A leucine set among charged residues, on a helix near the C-terminus, marked the site studied on the target, a flavodoxin family protein from Erysipelotrichaceae. The binder was a 116-residue nanobody.

Target sequence: MKYAVLFDSRTGNTAQIADEIRGTLTQERCVGFGLQPLTQPADVVFLGSWCDRGGFSEAMKKIIADIHHQKVALFATCGYGMERAYFQRIEAKLREQAGDNEVVACFVCQGKMPITVRRRYEELLKDEKMKDAARSMIANFDHALSHPDETDLKQAEAFALRVAAAVDPI

Starting nanobody: EVQLVESGGGQVETGGSLRLSCQASGSTSRIKTAAWFRQRPGKEREFVATIRYSGDRTTYGSSVKGRFTISRDNAKSTVYLQMNSLKPEDTAVYYCYAQTKSKNSWGQGTQVTVSS

Predicted starting complex, target first:
Amino acid sequence: MKYAVLFDSRTGNTAQIADEIRGTLTQERCVGFGLQPLTQPADVVFLGSWCDRGGFSEAMKKIIADIHHQKVALFATCGYGMERAYFQRIEAKLREQAGDNEVVACFVCQGKMPITVRRRYEELLKDEKMKDAARSMIANFDHALSHPDETDLKQAEAFALRVAAAVDPI
Amino acid sequence: EVQLVESGGGQVETGGSLRLSCQASGSTSRIKTAAWFRQRPGKEREFVATIRYSGDRTTYGSSVKGRFTISRDNAKSTVYLQMNSLKPEDTAVYYCYAQTKSKNSWGQGTQVTVSS
């Protein structure tokens, strides 16, 4: 199986998942890796980014716009991760953004955020109207600090193997 | 090249146990990852378990976690799947899978049947 892992990563979360995918699969069969156009034929293309307003980043959307009638596997890392239903909404949005491509599988996990985000939430604690929302945002931030964790990496491995099984004939 | 041969399949009652074996031959020192997949009647192949040889890291599908254990014996070039607390929905053909740096390989499969 020839594959590419095309991804947009701002803080390293998505790159960590992309590295796990390539580390799981036959590395010599990887025909592209990073934020770049698809330049060689592939049996499947992994497409990933950080979550931008619940979907792919603008840079990743530009890459996807030039990919058509291709088997694809979608992945994303998101700062918010306290609700299972949120990940389901992200997956639905990613599938919508895949256009005329055949989506084989989708994977979403939480990723850590920069400390400046927590400091901004801490300032919101001073506002009585925002106090409860700020506490919730801080709780999510603190939960995200360990992500992507070992469980997320194991799930990324399982995701890559499910894609391989769906694309490679027996 | 790596060739894989599964064994240890058969019929067992609900709640029973089976141990599947996958014997690898050929360039077995090049294997970096082994896995088990299964295909239930009328369903697509699904992931069951994997073991990465670097550090023996294991990962399980959600429907088998806590009941199945993947392991390997490097001296025998063999990968195992210990299946406990078997259910009728575990009835499937079980396939061994292996990856090297350059190739992936499948076994021919072994039938597991779990009766009520």

All structures were computed, and each effect on binding was a prediction from the modelled interface, not a measurement. Every candidate was compared with the parent sequence, the best design up to that point. Substitutions were all in the binder, and numbering is sequential along each chain, with no antibody scheme.

## Candidate 1: Thr58Leu

Thr58 in CDR2 grazed target Lys154. The Thr58Leu variant was expected to bind more weakly than the parent sequence and was dropped. It could not be placed reliably on the target, so no contacts explained the loss.

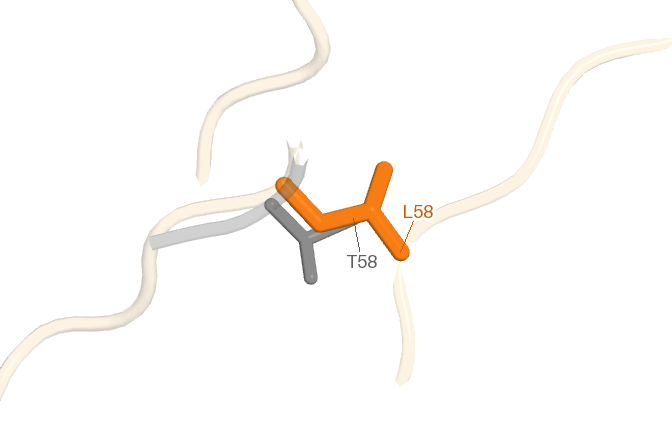
Thr58Leu, with the old side chain gray and the new one orange; target residues, blue in close-ups, were too distant to draw. Dashes in these pictures mark polar contacts in a single prediction; a bond that most other predictions lack is treated as absent in the text.

## Candidate 2: Gly55Ser

Gly55 in CDR2 had no consistent contact with the target. When binding was assessed, Gly55Ser was predicted to bind more strongly than the parent sequence, and it was carried forward. Serine found no regular partner either. Being less flexible than glycine, it may have steadied the loop.

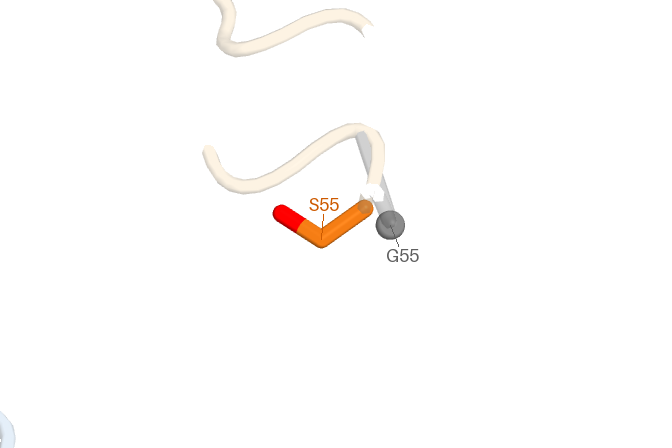
Gly55Ser, with no target residue near enough to draw.

## Candidate 3: Asp56Gly + Lys101Arg

Asp56 in CDR2 lacked a stable target contact, while Lys101 in CDR3 made backbone-to-backbone hydrogen bonds with target Gln27 and Glu28. Carrying both substitutions, the binder improved in predicted binding and became the parent sequence.

Gly56 remained without a partner, Arg101 kept the backbone bond to Glu28, and binder Arg45 regained a hydrogen bond to the backbone of target Ala165. Removing a negative charge may have suited this acid-rich site, but neither substitution was tested alone.

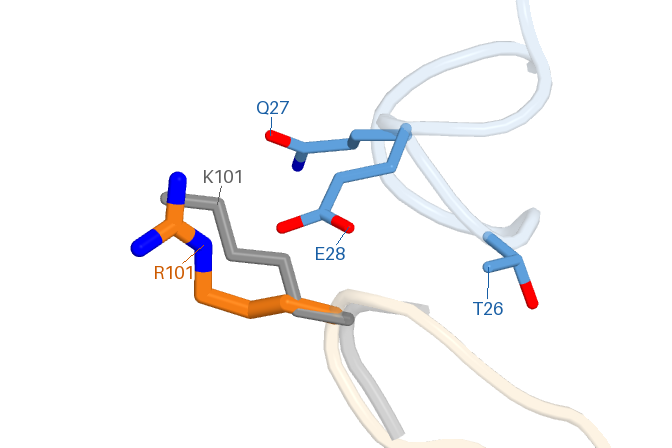
Lys101Arg beside target Thr26, Gln27 and Glu28.

## Candidate 4: Ser102His

Ser102 in CDR3 brushed target Thr26, Glu28 and Arg29. The computed effect of Ser102His on binding was negative, so serine stayed.

Histidine lay against Glu28 and hydrogen-bonded to it, and binder Thr100 gained a backbone hydrogen bond with Thr26. However, binder Lys32 lost its bond to the backbone of target Leu25. Making room for the ring may have cost more than the new contacts returned.

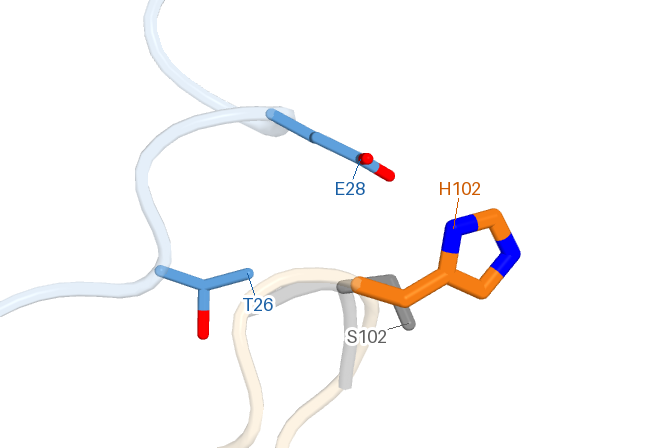
Ser102His with target Thr26 and Glu28.

## Candidate 5: Asn104Leu

Asn104 in CDR3 hydrogen-bonded to target Thr26 and Asp168. Asn104Leu was evaluated, and the predicted verdict was a large loss. The candidate had no dependable bound arrangement and was discarded. Leucine is close to asparagine in size but its side chain cannot hydrogen-bond, which probably left these polar partners unsatisfied.

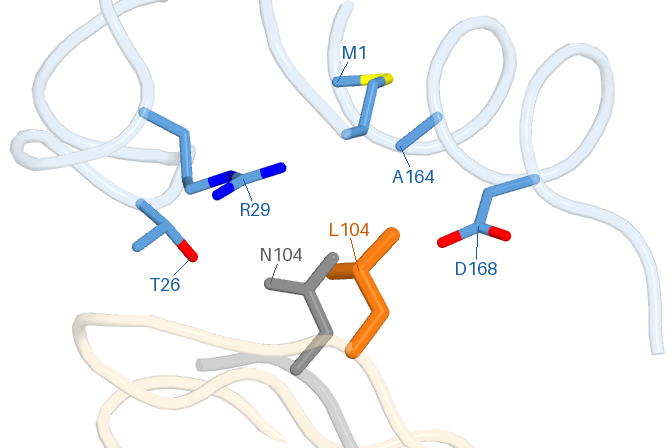
Asn104Leu among target Met1, Thr26, Arg29, Ala164 and Asp168.

## Candidate 6: Gln99Ile

Gln99 in CDR3 rested against target Leu25. Gln99Ile merited a look because it greatly improved predicted binding, and it entered the parent sequence.

Isoleucine reached both Leu25 and Leu161, the leucine on the target's C-terminal helix. Binder Phe37 and Phe47 gained contact with target Arg162, and binder Tyr97 with target Ala164. In exchange, Phe47 left Leu161, and binder Lys32 lost its hydrogen bonds to the backbone of target Gly23 and Leu25. A branched hydrocarbon probably fitted between the leucines better than a polar amide had.

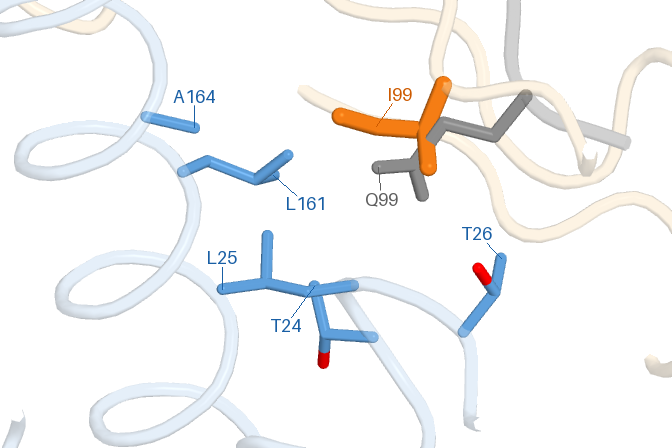
Gln99Ile with target Thr24, Leu25, Thr26, Leu161 and Ala164.

## Candidate 7: Thr100Ile

Thr100 in CDR3 made only glancing contact with target Thr26. The Thr100Ile variant was expected to bind about as tightly as the parent sequence and was not adopted. Isoleucine held no lasting contact, so its extra hydrophobic surface apparently had nothing to cover.

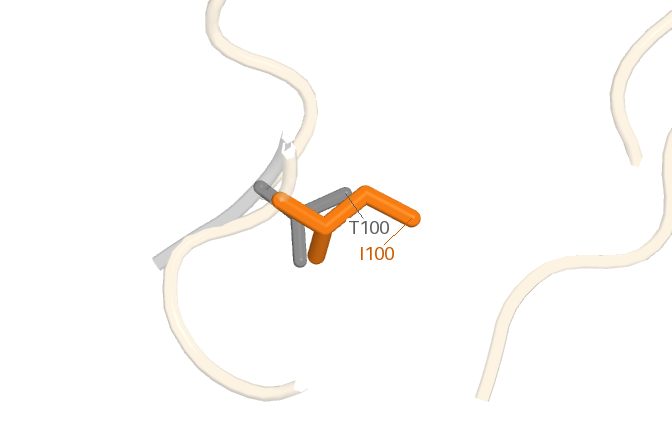
Thr100Ile, with no target residue within drawing distance.

## Candidate 8: Arg52His

Arg52 in CDR2 formed salt bridges with target Glu20 and Glu157 and a hydrogen bond with target Thr24. On assessment, Arg52His was predicted to bind less strongly than the parent sequence, and arginine was retained.

Histidine only skimmed target Gly23 and Glu157. Shorter and mostly uncharged, it probably could not span the glutamates. A new hydrogen bond from binder Tyr97 to the backbone of target Ala164 did not compensate.

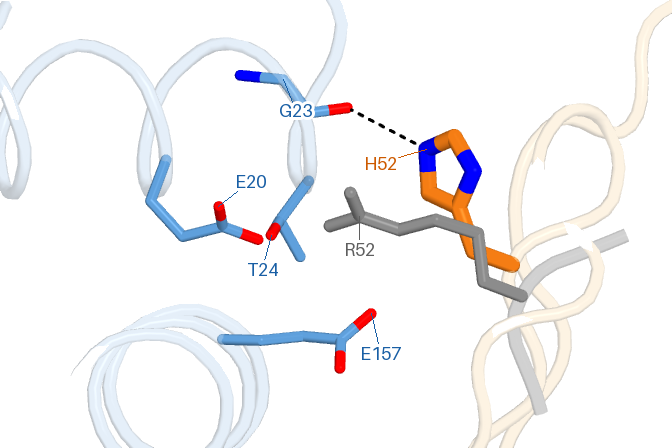
Arg52His near target Glu20, Gly23, Thr24 and Glu157.

## Candidate 9: Thr50Arg + Thr58Glu

In CDR2, Thr50 sat against target Glu157 and Leu161, and Thr58 by now shared a backbone hydrogen bond with target Lys154. Carrying Thr50Arg + Thr58Glu, the binder was severely impaired in predicted binding, and the pair was rejected. No trustworthy complex emerged. Arginine may have crowded a snug position, but its effect could not be separated from that of the glutamate.

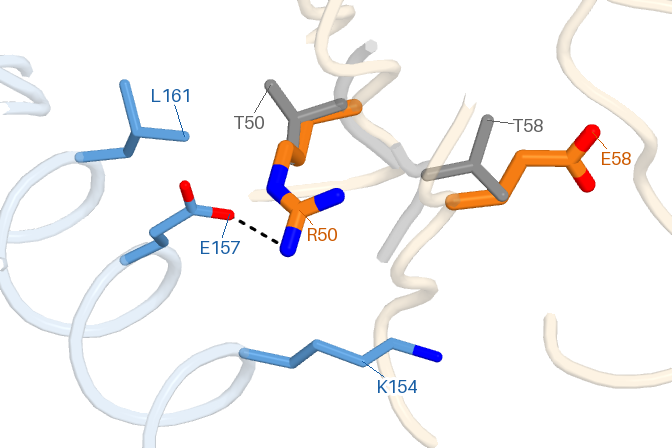
Thr50Arg + Thr58Glu with target Lys154, Glu157 and Leu161.

## Candidate 10: Thr50Ile

Thr50, in contact with target Glu157 and Leu161, was next changed alone. The modelled effect of Thr50Ile on binding was strongly negative, and threonine stayed.

Isoleucine touched the same residues, but binder Thr58 lost its backbone bond with target Lys154. Meanwhile, binder Arg30 gained a salt bridge with target Glu28, and binder Lys32 recovered its bonds to the backbone of target Gly23 and Leu25. The contacts did not readily explain so large a loss. Extra bulk, or the missing hydroxyl, may have shifted how the binder sat.

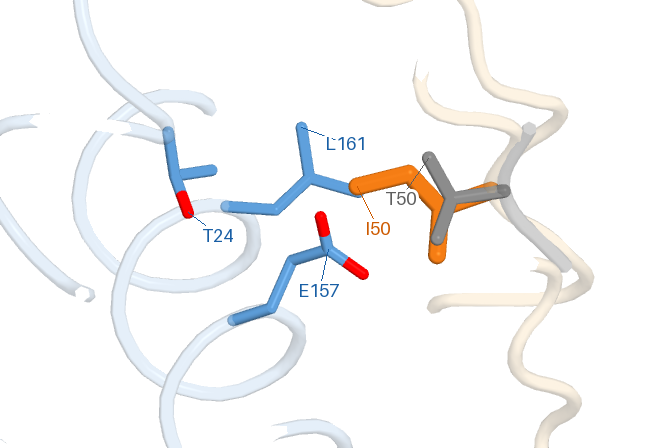
Thr50Ile beside target Thr24, Glu157 and Leu161.

## Candidate 11: Ser102Ala

Ser102 at this stage had a backbone hydrogen bond with target Arg29. Ser102Ala was evaluated, and the computed verdict was roughly neutral, leaving the parent sequence unchanged. Alanine met Arg29 only lightly, suggesting that neither the bond nor the hydroxyl mattered much while the residue stayed small.

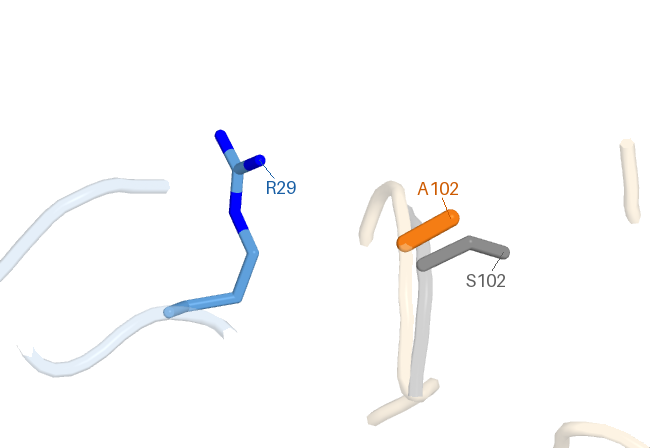
Ser102Ala next to target Arg29.

## Candidate 12: Thr59Lys + Ser102Asp

Thr59 in CDR2 leaned on target Lys154 and hydrogen-bonded to target Glu157, while Ser102 had its backbone bond with target Arg29. The pair merited a look because it sharply impaired predicted binding, and it was set aside.

Lys59 lay along target Lys154, Gln155 and Ala158 without bonding to Glu157, whereas Asp102 kept the Arg29 bond. Binder Phe47, Thr50 and Thr58 lost their respective interactions with Ala158, Glu157 and Lys154, although binder Tyr97 and Trp106 gained contacts. The long lysine may have unseated CDR2 from the helix, but a cost from the aspartate could not be excluded.

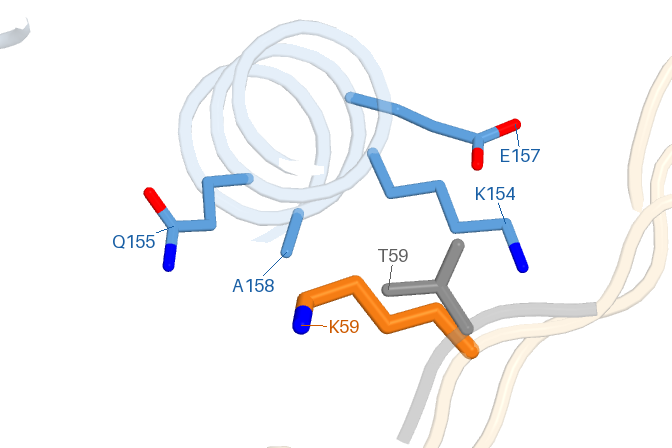
Thr59Lys with target Lys154, Gln155, Glu157 and Ala158.

## Candidate 13: Ile99Thr

Ile99 nestled against target Leu25 and Leu161. The Ile99Thr variant was expected to bind more weakly than the parent sequence, so isoleucine remained.

Threonine merely grazed target Thr24 and Thr26, and the binder's aromatic contacts with target Arg162 and Ala164 disappeared. Binder Lys32 and Arg45 recovered hydrogen bonds to the target backbone without making up the difference. With both glutamine and threonine trailing isoleucine, this position appeared to need nonpolar bulk.

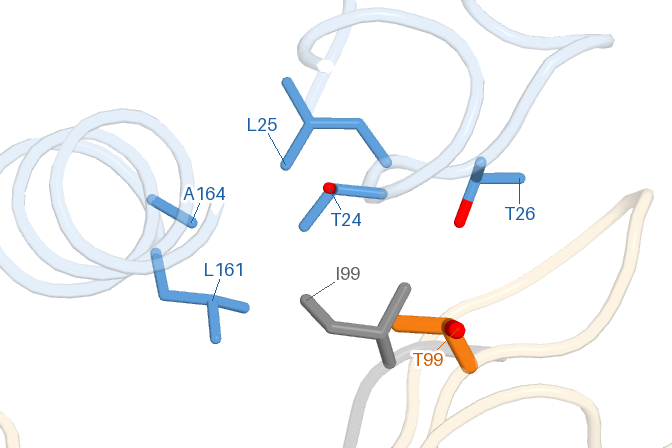
Ile99Thr among target Thr24, Leu25, Thr26, Leu161 and Ala164.

## Candidate 14: Lys32Phe

Lys32 in CDR1 had only marginal contact with target Thr26 in the parent sequence. When assessed, Lys32Phe was predicted to bind about as strongly, and it was not kept. The ring settled against Thr26, but this small, polar loop residue probably offered little hydrophobic surface to bury.

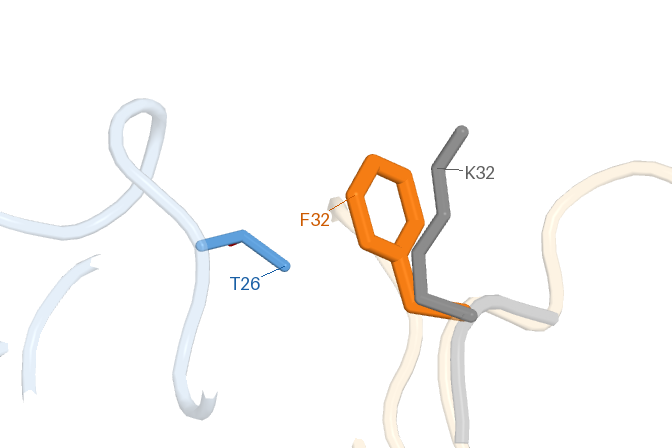
Lys32Phe beside target Thr26.

## Candidate 15: Tyr97Val

Tyr97 in CDR3 covered target Ala164 and Ala165 and hydrogen-bonded to target Asp168. Carrying Tyr97Val, the binder was greatly impaired in modelled binding, and tyrosine was retained. The variant's placement was uncertain. Valine presumably lacked both the reach to cover the alanines and a hydroxyl to offer the aspartate.

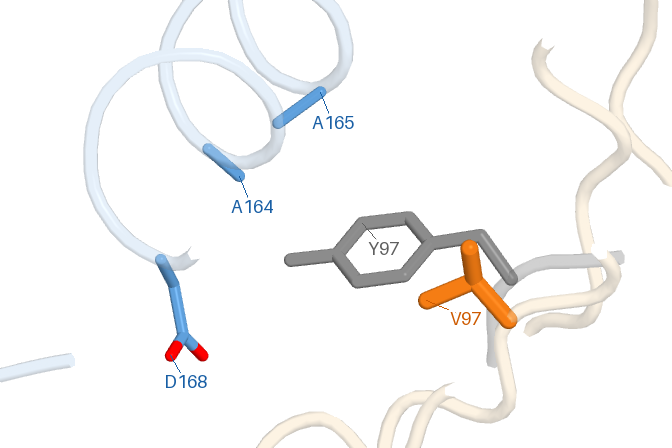
Tyr97Val with target Ala164, Ala165 and Asp168.

## Candidate 16: Arg101Leu

Arg101 in CDR3 lay against target Glu28. The predicted effect of Arg101Leu on binding was about neutral, and arginine stayed. Leucine rested on target Thr26 instead, suggesting that a positive charge was dispensable here.

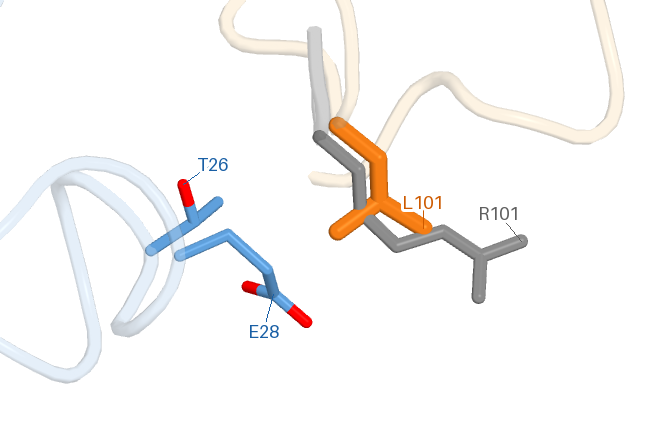
Arg101Leu near target Thr26 and Glu28.

## The resulting design

The best design carried Gly55Ser + Asp56Gly + Gln99Ile + Lys101Arg. It was predicted to bind far better than the starting nanobody, with a confidently modelled interface.

Final sequence: EVQLVESGGGQVETGGSLRLSCQASGSTSRIKTAAWFRQRPGKEREFVATIRYSSGRTTYGSSVKGRFTISRDNAKSTVYLQMNSLKPEDTAVYYCYAITRSKNSWGQGTQVTVSS

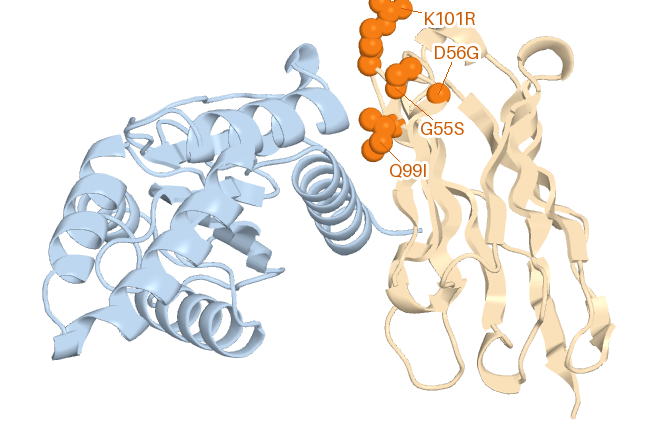
The final complex, with the target pale blue, the binder pale orange and side chains that differ from the start as orange spheres.

The predictions favored hydrophobic cover over the target's C-terminal helix. Binder Ile99 bridged target Leu25 and Leu161, while binder Tyr97 covered target Ala164 and Ala165 and bonded to Asp168. Framework residues Phe37, Arg45, Phe47, Tyr95 and Trp106 extended this surface but were never varied.

In CDR2, the predictions favored a long, positive side chain at position 52, paired with target Glu20 and Glu157 alongside the untested binder Arg57. They also favored Ser55 and threonines at 50, 58 and, less certainly, 59. In CDR3, they preferred polar asparagine to leucine at 104 and a small residue at 102. Binder positions 32, 100 and 101 tolerated hydrophobic substitutions without benefit. The changes to avoid, by these predictions, were enlarging the CDR2 threonines, shortening Arg52 or Tyr97, and placing a polar side chain at 99, even when new hydrogen bonds appeared elsewhere.